Biochemist: The target is a MAE-28990/MAE-18760-like HEPN domain-containing protein from Hyphomonadaceae: MPWVSRPPSPETQVEIDNFNTFRGGFLSSFAQIEFTIGRLLARLNDTPPFKGALESVKFRFESRVDAFENFFSTRAELVDLKEEAEYLCSKIRTTYDLRNFLAHGIVRFDVDTGIFTIRRILPAASDPWREIQIEILSEAVNSHLSEMSLFCQRFMYFAREINDEYQLQF

The starting design is a 67-residue minibinder: MPEPMPSDELREVLRKLERGELTEEEAREAAKKYGGEFKDRGDEIYLIVFYDADGSRIKLIARLRRR

This is the structural model for those sequences.
């Protein structure tokens, strides 16, 4: 829940509730994509003609996205899907930064400006860098959620077609 | 409207911020290139840039302490 300096009005509470719904929905959609990429990689790697193509499971999400996209750029069986895979993976990479703010950040709401700030505290080792933050206008919150939901649906449709084509038992 | 920072450059900037590798000059150049702001408060500097996420512009603010 975003921190506020005093009890919010009913109108302000609506904006806070909308942000919480956005945060939860966005993270849920991104988690669906993360899980599906991992499962697709595993299933493709176990299914002819792709069996054994992936040497190891990648621990880093970005590496899993790279491995996933590489199937579509290097496998003749999947080349017709290359353009869509490139679009989806590019979009996943661009949304990953917002995901990290929402997953790891502390949220504050300024009732006077209508701005949510999401602040991440960075390692304080020997380096002077302490904090980074983003600002999201309360009026843009629903748009961000809607776009992420639509993207997740497009990705899941793509995953389903691959599953059906190759009987991956998704 | 300033040009938003491209996603690959944003990821590099964020990576450098997380590792403490972003220099003042790199921050100043990023602000200048993308119409953002570079604010100097003596013992702290601020990098302010914009990037697009799903048709909505997001402001990124990085607070950096001088060595």

Where do they meet?

Structural biologist: The binder's third strand pairs with a target strand running from Glu131 to Glu135. At one end lies a target loop bearing Pro128 and Trp129, and at the other are target helices carrying Lys91, His144 and Glu147. The binder's first helix rests against the target's Thr94 and Asp97. All structures and binding effects here are computed predictions, not measurements.

Biochemist: Call the best design so far the parent. What do p.Glu18Ile, p.Tyr51Glu and p.Asp54Asn do to it?

Structural biologist: Together they are predicted to diminish binding. In the parent, Glu18 on the first helix and Asp54 in a loop form salt bridges with the target's Arg120 and Lys91, while Tyr51 grazes target Ile134. Losing both bridges could explain the result, but the variant has no reliable pose, so that is an inference.

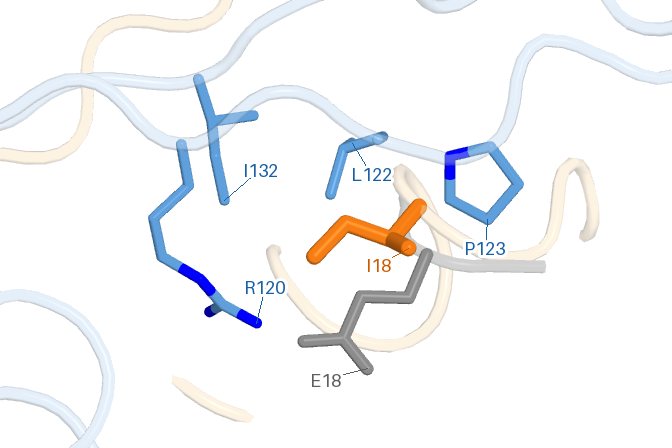
The p.Glu18Ile mutation is overlaid on the parent's pose, with the old side chain gray, the new one orange, and target Arg120, Leu122, Pro123 and Ile132 blue. Here and below, any dashes link polar atoms that lie close in one sampled model; the text goes by what most predictions agree on, which may be fewer bonds.

Biochemist: What about p.Lys59Glu?

Structural biologist: It is predicted to diminish binding sharply. Lys59, on the third strand, holds target Glu135 through a backbone hydrogen bond and a salt bridge. Reversing the charge would put two acids together, probably unsettling the strand pairing.

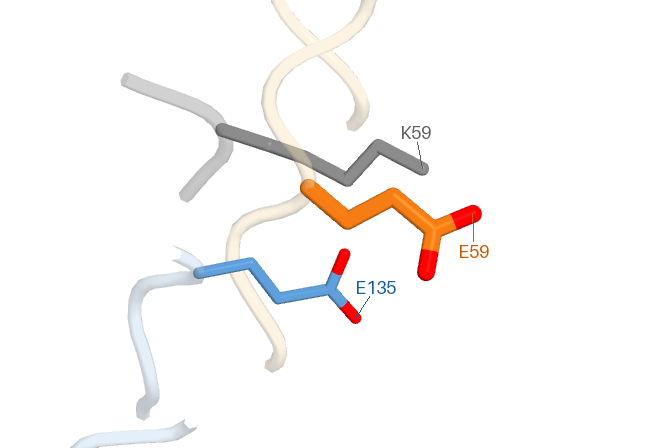
The p.Lys59Glu mutation is overlaid on the parent's pose beside target Glu135.

Biochemist: And p.Gly20Asn, p.Leu64Arg and p.Arg66Glu?

Structural biologist: This variant is predicted to diminish binding. The parent's Leu64 lies against target Trp129, while its loop residues Gly20 and Arg66 only brush Trp129 and Pro128. A long, charged arginine may fit poorly there, though the mutations cannot be judged separately.

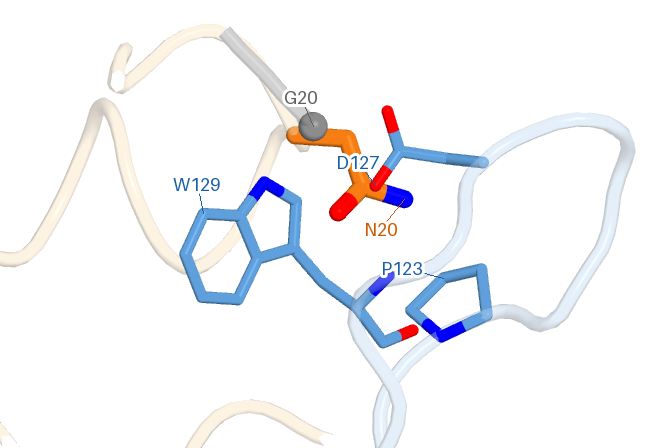
The p.Gly20Asn mutation is overlaid on the parent's pose near target Pro123, Asp127 and Trp129.

Biochemist: How do p.Ala53Thr, p.Ile58Leu and p.Ile61Asn fare?

Structural biologist: They are predicted to diminish binding. The binder's Ala53 makes little contact, but Ile58 sits against target Ile134 and His144, and Ile61 against Gln133 and Glu135. Beta-branched residues favor strands, so replacing both isoleucines may loosen the pairing edge.

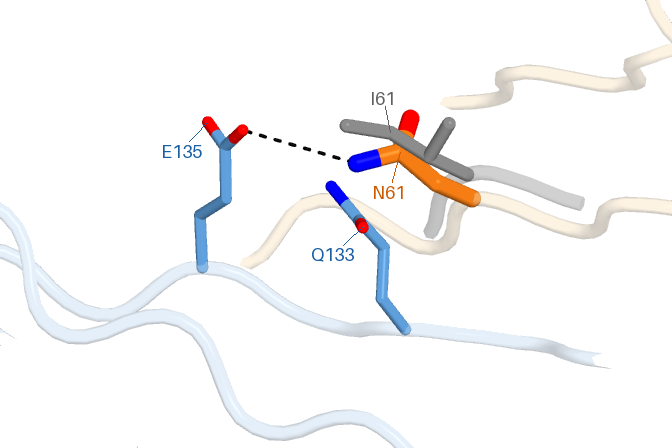
The p.Ile61Asn mutation is shown with target Gln133 and Glu135.

Biochemist: What happens with p.Leu60Asn?

Structural biologist: Binding is predicted to diminish greatly. Leu60 reaches from the third strand to the target's Phe101 and Ile134. A polar amide would probably shed water on that hydrophobic patch without gaining hydrogen bonds in return.

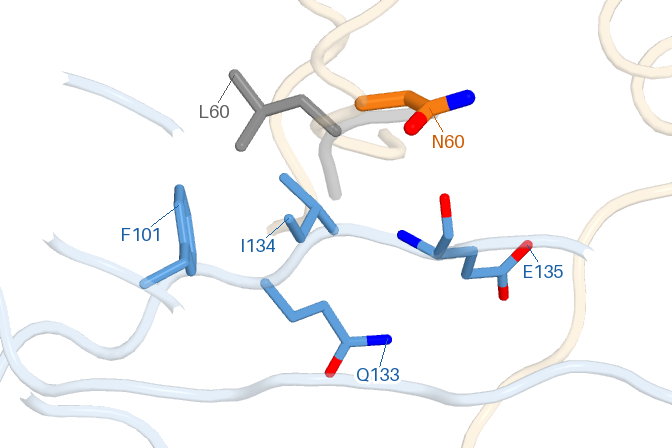
The p.Leu60Asn mutation is shown with target Phe101, Gln133, Ile134 and Glu135.

Biochemist: And p.Leu14Glu with p.Arg65Lys and p.Arg66Gln?

Structural biologist: That set is predicted to diminish binding severely. Leu14, on the first helix, leans on target Asp97, which could repel a glutamate. The binder's Arg65 bonds to target Pro128 through its backbone, as lysine also could, and Arg66 is peripheral. That makes position 14 the likeliest cause, though unproven.

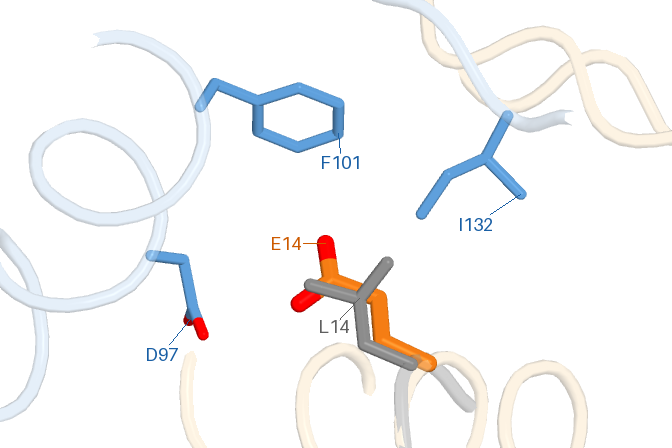
The p.Leu14Glu mutation is overlaid on the parent's pose near target Asp97, Phe101 and Ile132.

Biochemist: What does p.Leu60Met do?

Structural biologist: It is predicted to diminish binding sharply. Where leucine meets target Phe101 and Ile134, methionine yields no dependable pose. Hydrophobicity alone seems insufficient, and a flexible, unbranched chain may fill the space poorly.

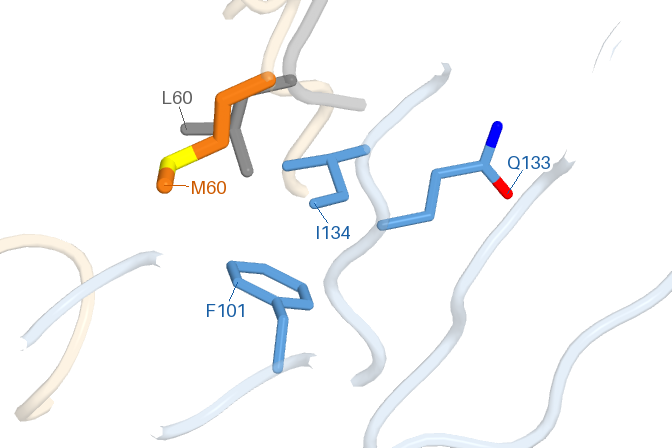
The p.Leu60Met mutation is shown with target Phe101, Gln133 and Ile134.

Biochemist: What about p.Arg11Gly with p.Leu60Gly?

Structural biologist: The pair is predicted to diminish binding. It strips away the side chain facing target Phe101 and Ile134, along with a helix arginine close to target Arg93. Relief of that like-charge encounter might explain why the drop is milder than with asparagine or methionine at position 60, but no trustworthy pose confirms it.

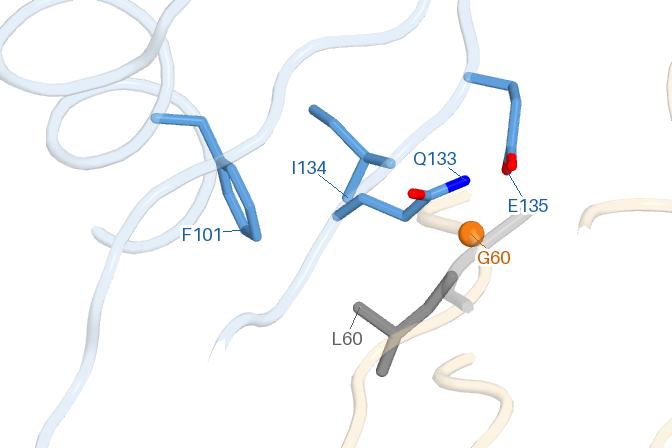
The p.Leu60Gly mutation is shown with target Phe101, Gln133, Ile134 and Glu135.

Biochemist: And p.Leu14Gln, p.Glu18Asp and p.Ala62Thr?

Structural biologist: These are predicted to diminish binding greatly. The leucine against target Asp97 becomes polar, the acid reaching target Arg120 shortens, and the alanine skimming target Glu131 and Ile132 grows a branch. Any of these could spoil the fit.

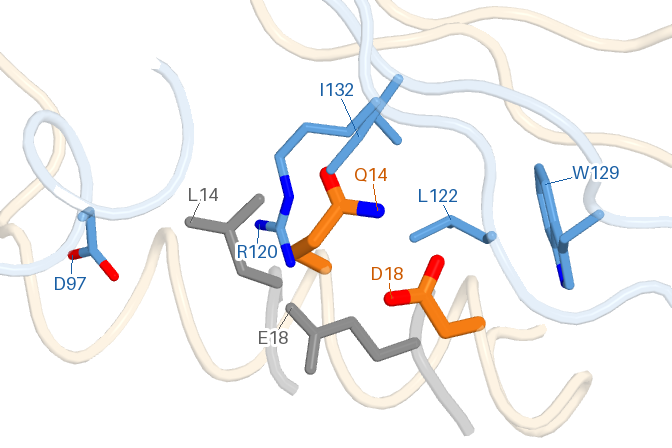
The p.Glu18Asp and p.Leu14Gln mutations are overlaid on the parent's pose near target Asp97, Arg120 and Trp129.

Biochemist: How does p.Leu64Ala fare?

Structural biologist: It is predicted to boost binding greatly, and this variant becomes the parent. Leucine at this end of the third strand touches target Trp129, whereas alanine nestles against both Pro128 and Trp129. The binder's Leu47 now meets Trp129 too, and Glu18 gains a backbone hydrogen bond to target Ser126. The smaller side chain apparently lets the target loop settle closer.

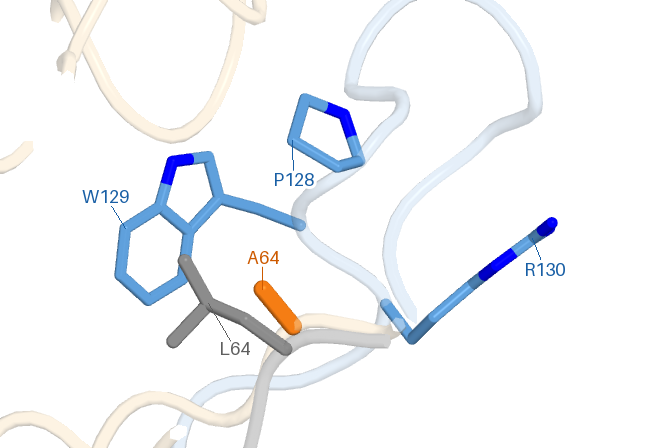
The p.Leu64Ala mutation is shown with target Pro128, Trp129 and Arg130.

Biochemist: On that parent, what does p.Ser56Asn do?

Structural biologist: It is predicted to diminish binding sharply. Ser56, early in the third strand, only grazes target Ala140, Ser143 and His144, and the variant cannot be placed with confidence. Such light contacts do not explain so large a loss.

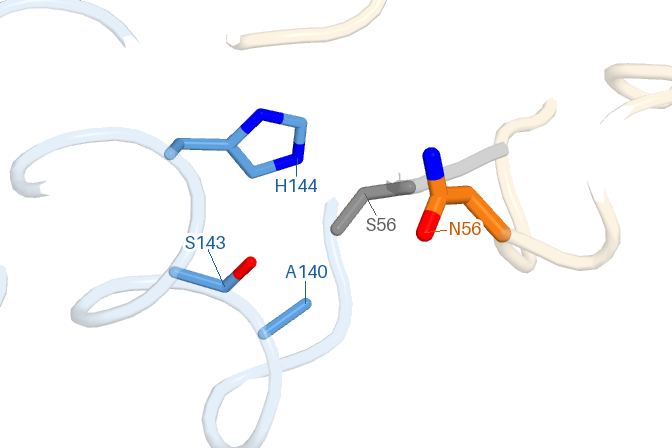
The p.Ser56Asn mutation is overlaid on the parent's pose near target Ala140, Ser143 and His144.

Biochemist: What about p.Ile58Tyr, p.Lys59Asp and p.Ala62Asn?

Structural biologist: Binding is predicted to diminish severely. All three alter the pairing strand. Tyrosine may crowd the space isoleucine occupies by target Ile134 and His144, aspartate would face target Glu135, and asparagine replaces a methyl group now resting on target Trp129.

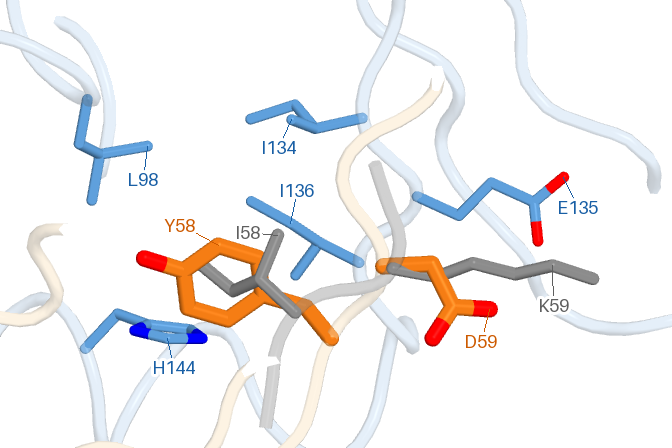
The p.Ile58Tyr and p.Lys59Asp mutations are overlaid on the parent's pose near target Ile134, Glu135 and His144.

Biochemist: And p.Asp54Leu together with p.Ser56Asn?

Structural biologist: The pair is predicted to boost binding, and both are carried forward. The binder's Asp54 bridges to target Lys91 but also sits near the like-charged Glu147. Leucine trades this for packing against Lys91, Glu147, Met148 and Phe151, while Asn56 hydrogen bonds to target Ser143. Since asparagine alone fares badly, leucine makes the difference here, perhaps by seating the loop so that the amide finds its partner.

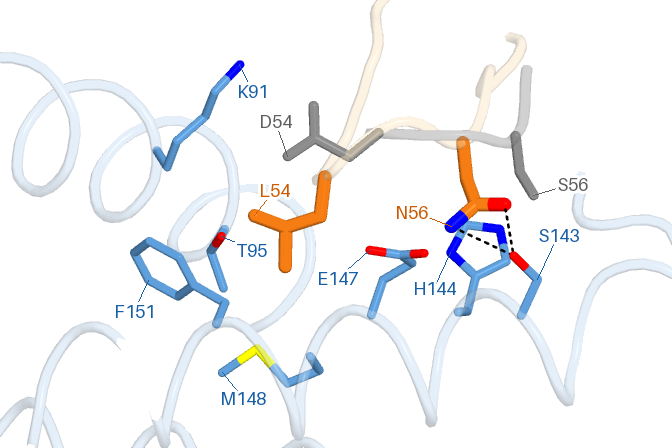
The p.Asp54Leu and p.Ser56Asn mutations are shown with target Lys91, Ser143, Glu147, Met148 and Phe151.

Biochemist: What happens with p.Ala64Gln?

Structural biologist: This mutation is predicted to diminish binding. Glutamine gives up alanine's contacts with target Pro128 and Trp129 and merely brushes Arg130. The binder's Arg65 also loses its backbone bond to Pro128, supporting the idea that there is little room here.

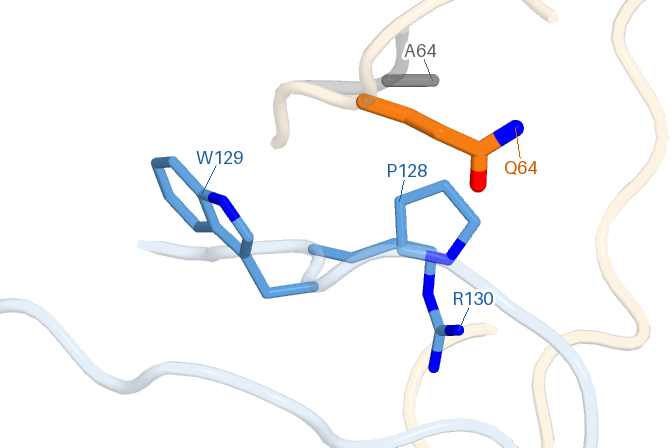
The p.Ala64Gln mutation is shown with target Pro128, Trp129 and Arg130.

Biochemist: How about p.Ile48Val, p.Asn56Thr and p.Ile58Met?

Structural biologist: They are predicted to diminish binding. Thr56 lacks asparagine's hydrogen bond to target Ser143, and Met58 exchanges target Leu98 and Ile134 for Ile136. Position 48 has no stable contact either way. The binder's Leu54 gains some packing, but its Ser7 loses a hydrogen bond to target Thr94, and the losses seem to dominate.

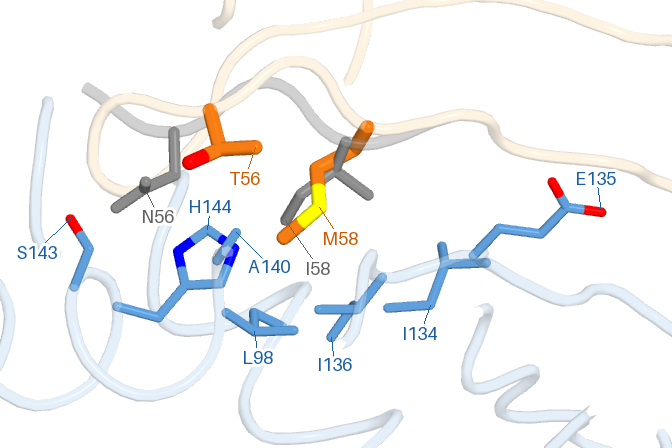
The p.Ile58Met and p.Asn56Thr mutations are shown with target Leu98, Ile134, Ile136, Ser143 and His144.

Biochemist: And p.Asp40Val, p.Ala53His and p.Leu60Phe?

Structural biologist: This variant is predicted to boost binding and becomes the parent. On the second strand, Ala53 scarcely reaches the target, but histidine meets its Phe26, Thr95 and Leu98 and hydrogen bonds to Thr95. Phe60 keeps contact with target Phe101 and swaps Ile134 for Ile132, its rigid ring plausibly suiting that aromatic neighbor. Position 40 makes no lasting contact. No single mutation can take the credit.

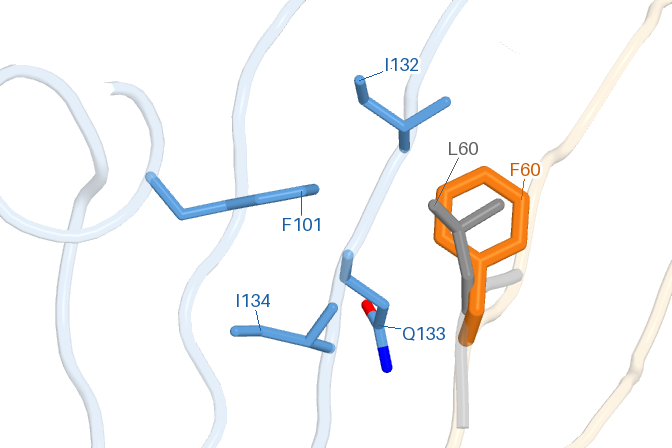
The p.Leu60Phe mutation is shown with target Phe101, Ile132, Gln133 and Ile134.

Biochemist: What do p.Leu14Gln and p.Leu22Asp do?

Structural biologist: They are predicted to diminish binding greatly. The parent's loop residue Leu22 holds target Trp129 through packing and a backbone hydrogen bond, and aspartate keeps neither. The binder shifts, Gln14 leaves target Asp97, and the binder's Leu17, Ala27 and Leu47 all lose Trp129. The hydrophobic cradle around that tryptophan appears to come apart.

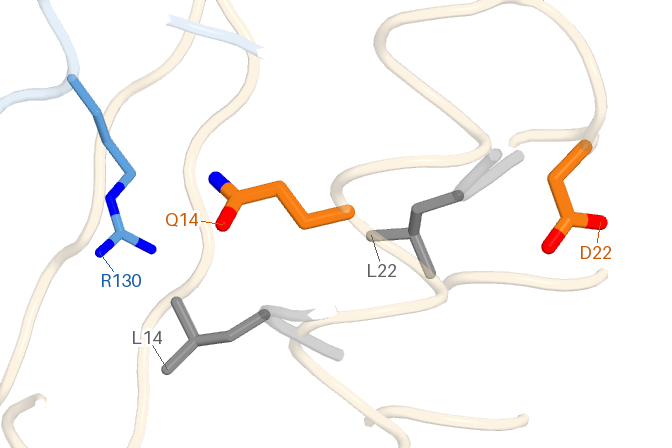
The p.Leu14Gln and p.Leu22Asp mutations are shown near target Arg130, with the parent overlaid on the new pose.

Biochemist: What about p.Leu22Val, p.Leu47Phe and p.Ala62Met?

Structural biologist: Binding is predicted to diminish sharply. All three parent residues touch target Trp129. In the shifted pose, Val22 and Phe47 have no stable contact and Met62 lies on target Arg130 instead. The replacements are all hydrophobic, which suggests that the cradle depends on shape as well.

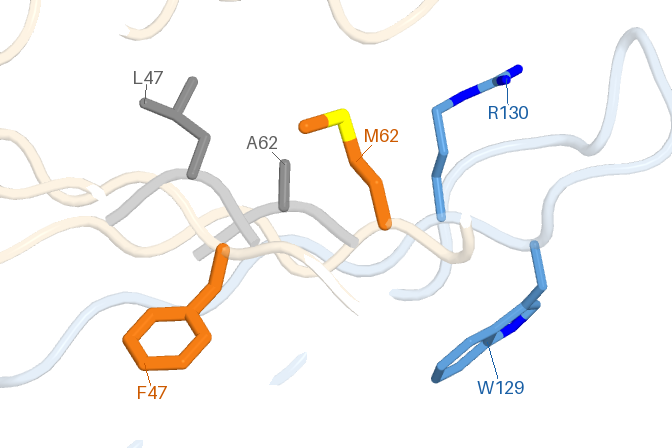
The p.Ala62Met and p.Leu47Phe mutations are shown near target Trp129 and Arg130, with the parent overlaid on the new pose.

Biochemist: Which design comes out best overall?

Structural biologist: The one carrying p.Asp40Val, p.Ala53His, p.Asp54Leu, p.Ser56Asn, p.Leu60Phe and p.Leu64Ala, which together are predicted to boost binding greatly over the start. Its sequence is: MPEPMPSDELREVLRKLERGELTEEEAREAAKKYGGEFKVRGDEIYLIVFYDHLGNRIKFIARARRR

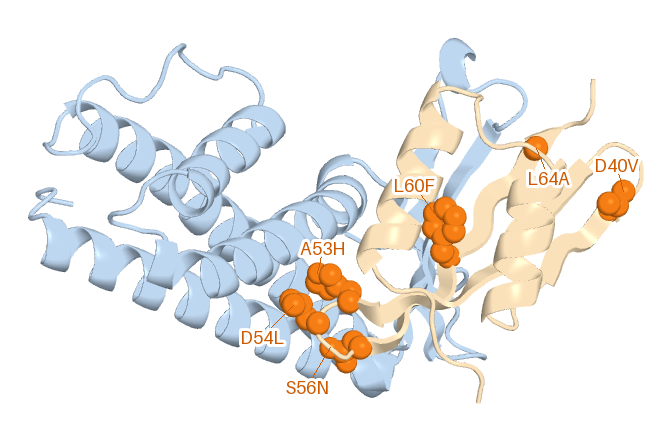
The final complex shows the target in pale blue and the binder in pale orange, with side chains that differ from the start as orange spheres.

Biochemist: So what does this target want from a binder?

Structural biologist: The predictions favor a strand that pairs with the target's Glu131 to Glu135, presenting Ile58 and Phe60 to the hydrophobic surface around target Leu98 and Phe101, and Lys59 toward Glu135. They favor cradling target Trp129 with the binder's Leu17, Leu22, Ala27, Leu47 and Ala62, plus a small alanine at position 64, the clearest single gain.

Toward the target's helices, they favor a hydrophobic Leu54, with His53 and Asn56 supplying hydrogen bonds. The binder's first helix keeps Leu14, and its Arg11 and Glu18 pair with target Asp97 and Arg120.

They argue against an acid at binder position 59, asparagine or methionine at 60, long side chains at 64, and Asn56 while Asp54 remains. Less certainly, because the evidence comes from combined mutations, they also disfavor polar residues at 14 and any reshaping of the tryptophan's cradle at 22, 47 and 62.